The target was a small protein from Sphingobacteriaceae associated with a CxC ATPase DNA modification system. Its binding site was a largely hydrophobic helical surface, bordered by polar residues and a loop near the C-terminus.

Target sequence: MIHKKIKSAIEAAVAQEGQPPELAAKLVAWMEQLMEGNEDIADQETYRRRTGVCFETTIVNNDLTE

Starting minibinder, 94 residues: SSLIIRIKLEIVRIRKRAVKYRIVLIEINKNIYKLIIPAAPEATKNSGGSEQKEANQVKNISEQIIKLAEKDLKAEEKILAAIKAEQAALKALS

The binder engaged this site with two helices. All structures and binding outcomes were computed, and none was measured at the bench. Each step made replacements in the parent sequence, the best design at that point. Residues below are the binder's unless assigned to the target.

## Step 1

In our computational screen, N29Q, E51D and Q64S were predicted to leave binding about unchanged. The shorter Asp51 lost contact with target His3, while Ser64 still lay against target Ile41 and position 29 stayed peripheral. The starting design remained the parent sequence.

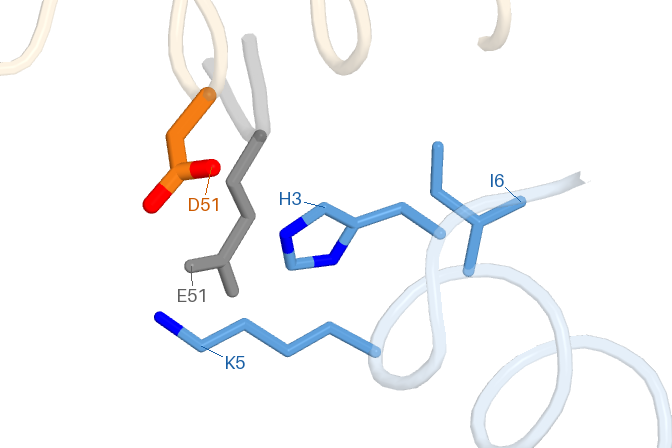
E51D beside target His3, Lys5 and Ile6, with the old side chain gray, the new one orange and target residues blue. In every panel, a dashed line is a polar contact in that particular model; a bond that most other predictions lack is treated as absent in the text.

## Step 2

Y21K, L35I and I36E seemed inconsequential for predicted binding and were not kept. Lys21 retained the tyrosine's contacts with target Phe55, Thr58 and Val60 and added a backbone hydrogen bond at that phenylalanine, so its long aliphatic stem may have stood in for the ring. Ile35 reached only target Ala9.

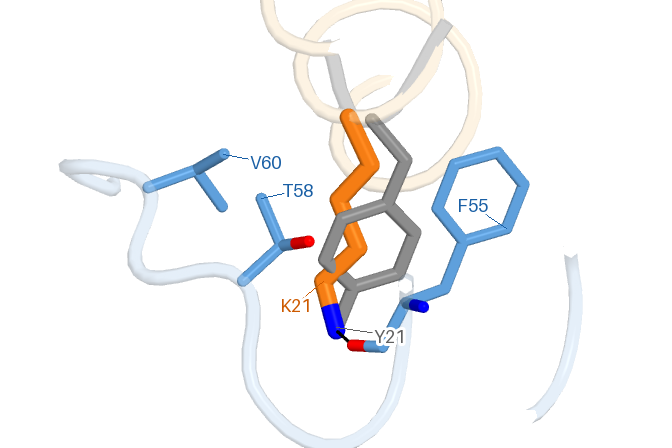
Y21K beside target Phe55, Thr58 and Val60.

## Step 3

The modelled outcome of E54H, S62I and I65W was a less stable complex, and the set was discarded. His54 lost the glutamate's hydrogen bonds to target His3. Where Ile65 had rested on target Trp30, the indole also reached target Leu27, Met31 and Leu34, and the binder shifted. Added bulk may have displaced the helix, although the lost hydrogen bonds could equally have mattered.

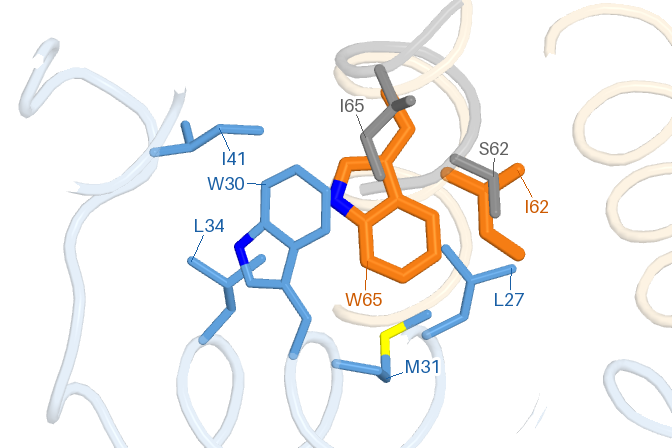
I65W and S62I beside target Leu27, Trp30, Met31, Leu34 and Ile41.

## Step 4

Incorporating R22I, I28R and N29W was expected to reduce affinity sharply, so the parent sequence stood. Ile28 had nestled against target Val14, Glu17 and Leu23. Arg28 gave up the valine and leucine and made polar bonds to target Gln16 and Glu17, while Trp29 pressed into a surface the asparagine had only grazed. The binder moved, suggesting that this hydrophobic patch accommodated the charge, the bulk or both poorly.

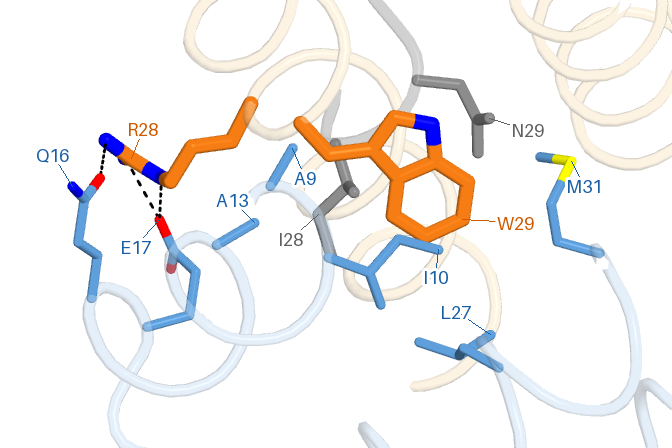
I28R and N29W, with the old binder superposed on the new pose, near target Ile10, Gln16, Glu17, Leu27 and Met31.

## Step 5

In this binder, K20Y, Y21E and E27K boosted predicted binding, and all three entered the parent sequence. Tyr20 traded the lysine's contacts with target Asn61 and Asn62 for hydrophobic packing against target Leu64, keeping target Val60. Glu21 touched only target Phe55, and Lys27 removed a like-charge pairing with target Glu17. Better packing and charge matching were plausible contributors, but no replacement was tested alone.

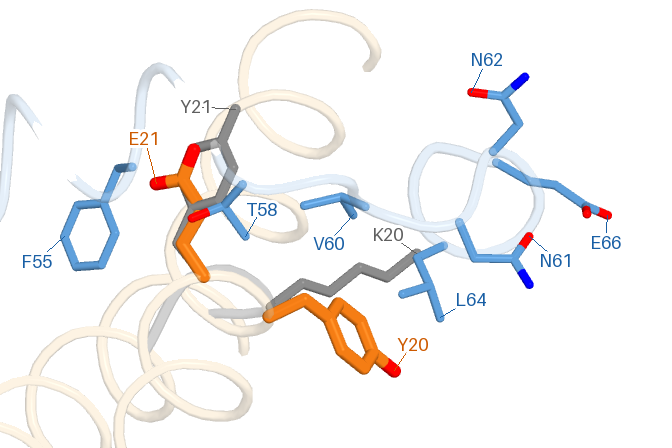
K20Y and Y21E beside target Phe55, Val60, Asn61, Asn62 and Leu64.

## Step 6

Our screen predicted that E54Q, A69L and A85K would leave binding much as it was, and they were set aside. Gln54 added a hydrogen bond to the backbone of target Met1, whereas position 69 lost its main-chain bond to target Tyr47. These may have offset each other, and Lys85 made no lasting contact.

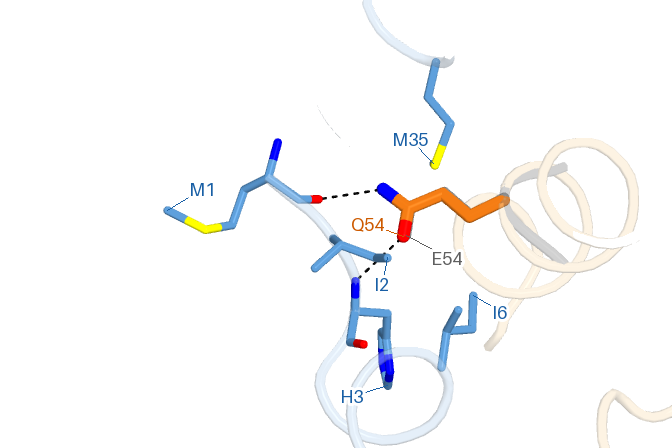
E54Q beside target Met1, Ile2, His3, Ile6 and Met35.

## Step 7

P38E, E51L and E54Q, placed in the parent sequence, appeared favorable to predicted binding and were carried forward. Glu51 had touched only target His3, but Leu51 also covered target Lys5 and Ile6. Gln54 reached that isoleucine too and bonded to the backbone of target Met1, while Glu38 stayed off the interface. Since E54Q had brought no net gain in step 6, the leucine's nonpolar packing was an attractive, though unproven, explanation.

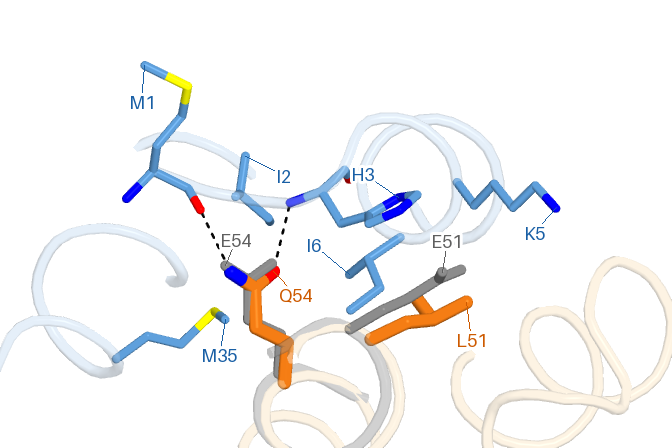
E54Q and E51L beside target Met1, His3, Lys5, Ile6 and Met35.

## Step 8

For I5L, I65L and A69L, the computed outcome was a complex of similar stability, and none was retained. Leu65 stayed on target Trp30 and added target Ile41, as suited a similarly sized aliphatic residue. Position 69 again lost its bond to target Tyr47, though Asp72 supplied another. Position 5 lay outside the interface.

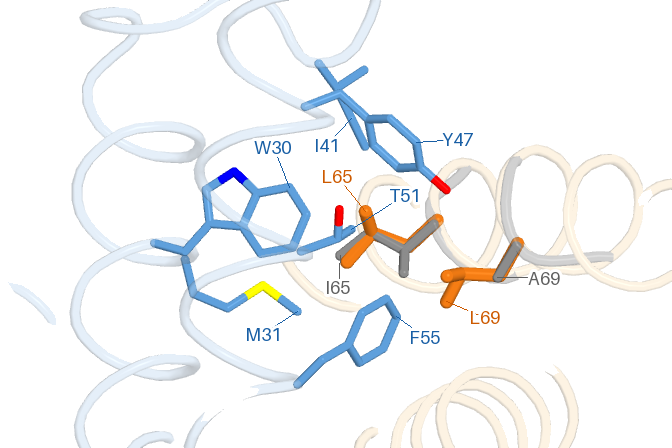
I65L and A69L beside target Trp30, Ile41, Tyr47, Thr51 and Phe55.

## Step 9

Introducing E21K, I65D and L68Q was predicted to reduce affinity greatly, and the set was dropped. Asp65 left target Trp30, Gln68 left target Ile41 and Tyr47, and the binder repositioned, with Lys21 forming new hydrogen bonds to the target backbone. Lysine had been tolerated there in step 2, so the likelier cause was putting polar groups where two aliphatic side chains had covered hydrophobic surface.

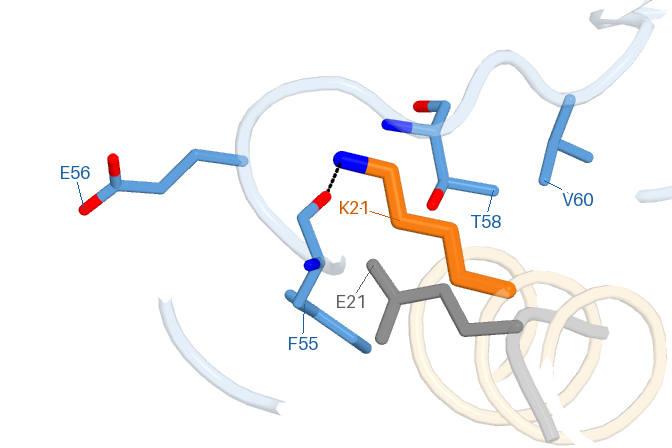
E21K beside target Phe55, Glu56, Thr58 and Val60.

## Step 10

In this binder, Q54E, I61M and D72A did not appreciably alter modelled binding, so the parent sequence stayed. Glu54 packed less extensively but still bonded to the backbone of target His3. Met61 preserved the contacts with target Met31, Leu34 and Met35. Ala72 gave up a salt bridge to target Arg48, which apparently was dispensable here.

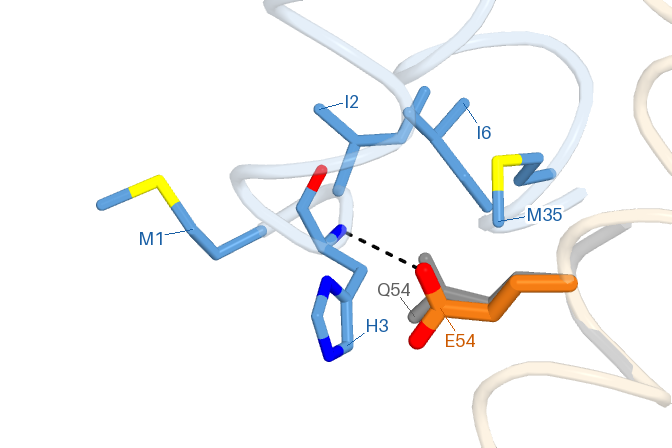
Q54E beside target Met1, Ile2, His3, Ile6 and Met35.

## Step 11

In the screen, R17Y, E42Q and Q54I were predicted to weaken binding and were not adopted. Isoleucine's side chain could not make the hydrogen bonds Gln54 had offered the backbone of target Met1 and His3, and Gln42 lost a salt bridge to target Lys5. Either loss near the target's N-terminus may have outweighed the new bond from Tyr17 to target Asn62.

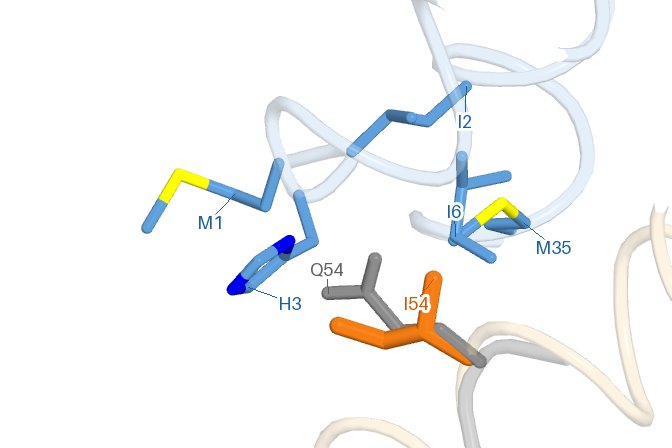
Q54I beside target Met1, Ile2, His3, Ile6 and Met35.

## Step 12

Y20K, V24F and K27E seemed to matter little for computed binding and were not kept. Lys20 lost target Leu64, and Glu27 again faced the like charge of target Glu17, while Phe24 spread onto target Glu17 and Val60. Either the ring compensated, or these two reversals of step 5 cost little.

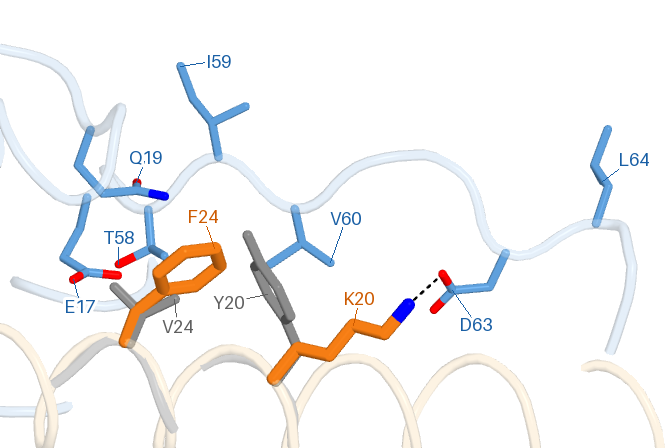
V24F and Y20K beside target Glu17, Gln19, Thr58, Val60 and Leu64.

## Step 13

The predicted outcome of R13Q, Y20W and V24L was essentially unchanged stability, leaving the parent sequence in place. Trp20 added target Thr58 and Ile59, Leu24 added target Glu17, and Gln13 let go of target Thr65. This region apparently had room for larger side chains without clearly rewarding them.

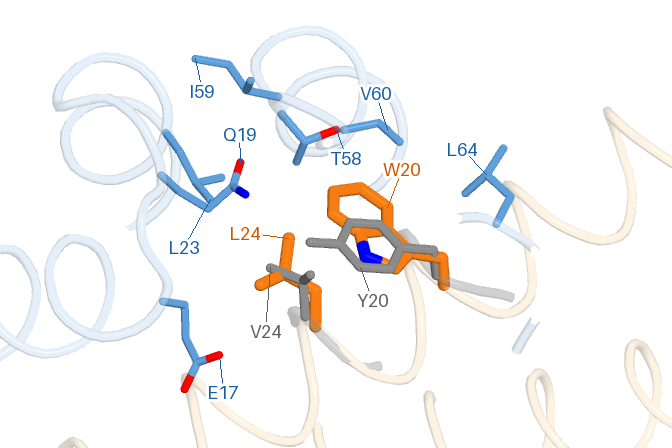
Y20W and V24L beside target Glu17, Gln19, Thr58, Ile59, Val60 and Leu64.

## Step 14

Incorporating R22K, Q57G and V58A was expected to leave affinity about the same, and the set was passed over. Lys22 kept target Phe55 without the close approach to target Arg48. Positions 57 and 58 both lost target Met35, though Ala58 found target Met31. Those lost contacts were perhaps minor, or balanced by reduced repulsion.

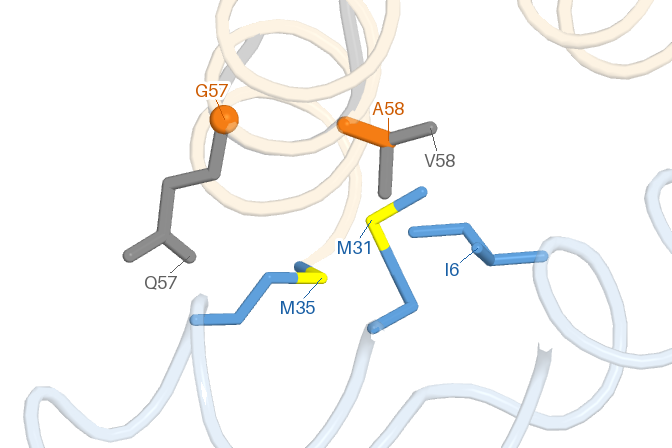
V58A and Q57G beside target Ile6, Met31 and Met35.

## Step 15

Here K16N, E21Y and L51Q reduced predicted binding and were rejected. Asn16 only brushed target Thr65 and Glu66, which the lysine had held, while Tyr21 regained target Val60. Gln51 hydrogen-bonded to target His3 but lost target Lys5 and Ile6. That fitted a benefit from leucine at 51, although the other replacements could also have contributed.

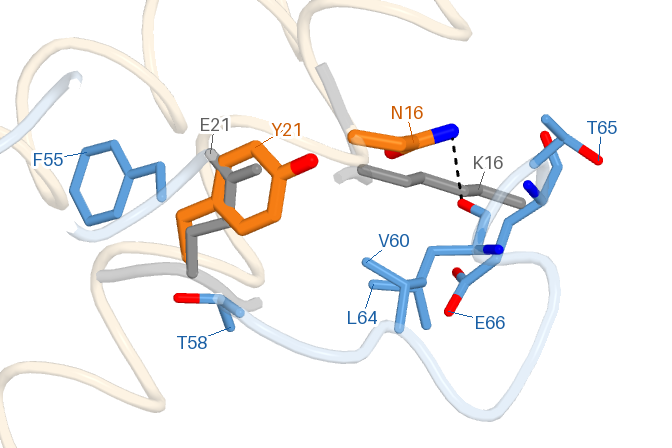
E21Y and K16N beside target Phe55, Thr58, Val60, Thr65 and Glu66.

## Step 16

Our calculations predicted that Y20V, R22W and L35N would leave binding roughly unchanged, and they were not carried forward. Val20 kept the tyrosine's partners, and Trp22 added target Tyr47 and Thr51. Asn35 exchanged some packing for hydrogen bonds to target Gln16 and the backbone of target Ala9, suggesting that this edge accepted polar contacts too.

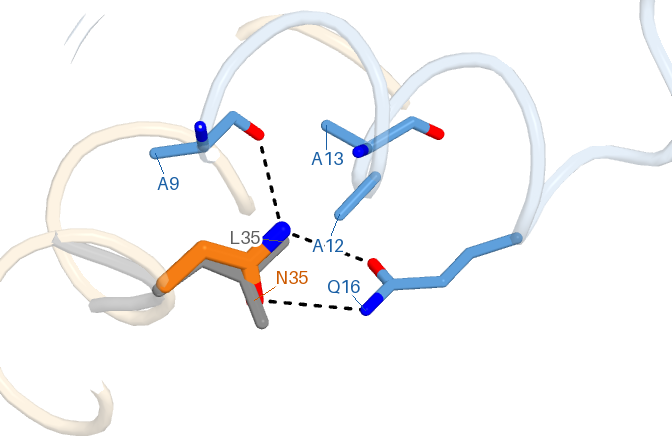
L35N beside target Ala9, Ala12, Ala13 and Gln16.

## Step 17

K27E, N29D and L35Y appeared neutral for modelled binding, so the parent sequence held. Tyr35 covered the leucine's patch and added a hydrogen bond to target Gln16, while Asp29 remained marginal. Glu27 was again tolerated beside target Glu17, which argued against charge relief as the main source of the gain in step 5.

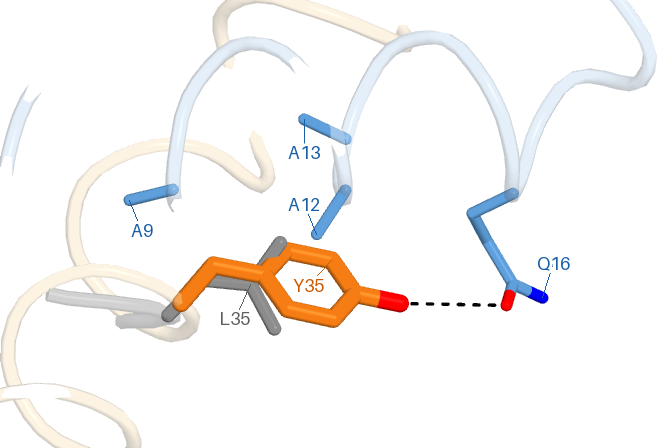
L35Y beside target Ala9, Ala12, Ala13 and Gln16.

## Step 18

The computed outcome of E21V, L35F and I61L was a comparably stable complex, and none was adopted. Val21 and Phe35 kept their predecessors' partners, and Leu61 held target Met31 and Leu34 while losing target Met35. Largely conserved packing probably explained the similarity.

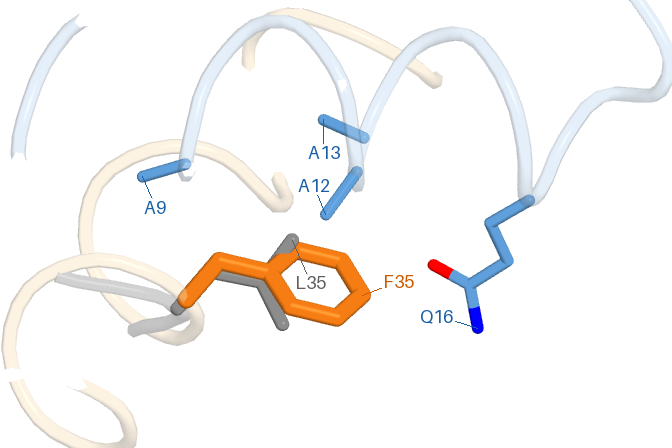
L35F beside target Ala9, Ala12, Ala13 and Gln16.

## The resulting design

The best design came from step 7. It carried K20Y, Y21E, E27K, P38E, E51L and E54Q, and was predicted to bind better than the start, with a confidently modelled interface.

Final sequence: SSLIIRIKLEIVRIRKRAVYERIVLIKINKNIYKLIIEAAPEATKNSGGSLQKQANQVKNISEQIIKLAEKDLKAEEKILAAIKAEQAALKALS

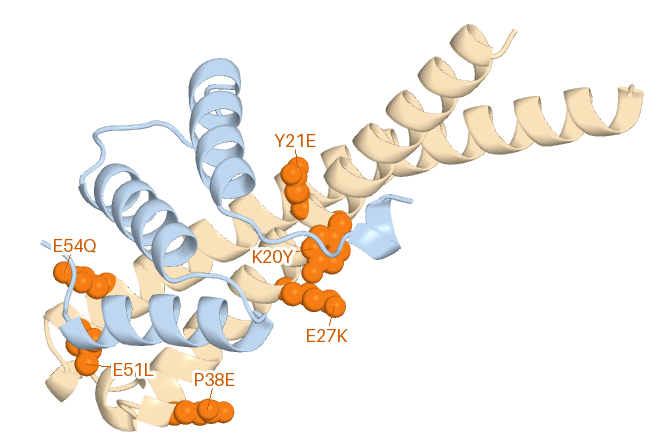
The final complex, with the target pale blue, the binder pale orange and side chains that differ from the start as orange spheres.

The predictions favored a core of medium-sized aliphatic side chains: Ile28 against target Val14 and Leu27, isoleucine or leucine at 65 against target Trp30, and Leu68 against target Ile41 and Tyr47. Isoleucine, leucine and methionine all served at 61. At the target's N-terminus, they favored leucine at 51 and glutamine or glutamate at 54, hydrogen-bonded to the backbone of target His3. Glu42 and Lys16 may have helped secure the two ends of the site, whereas positions 20, 24, 27 and 35 accepted varied side chains.

Because replacements came in groups, these preferences remained inferences. The designs predicted to fare worst put charged or polar residues at 28, 65 or 68. The predictions also disfavored sets with tryptophan at 29 or 65, histidine or isoleucine at 54, or glutamine in place of Leu51, even when new contacts appeared.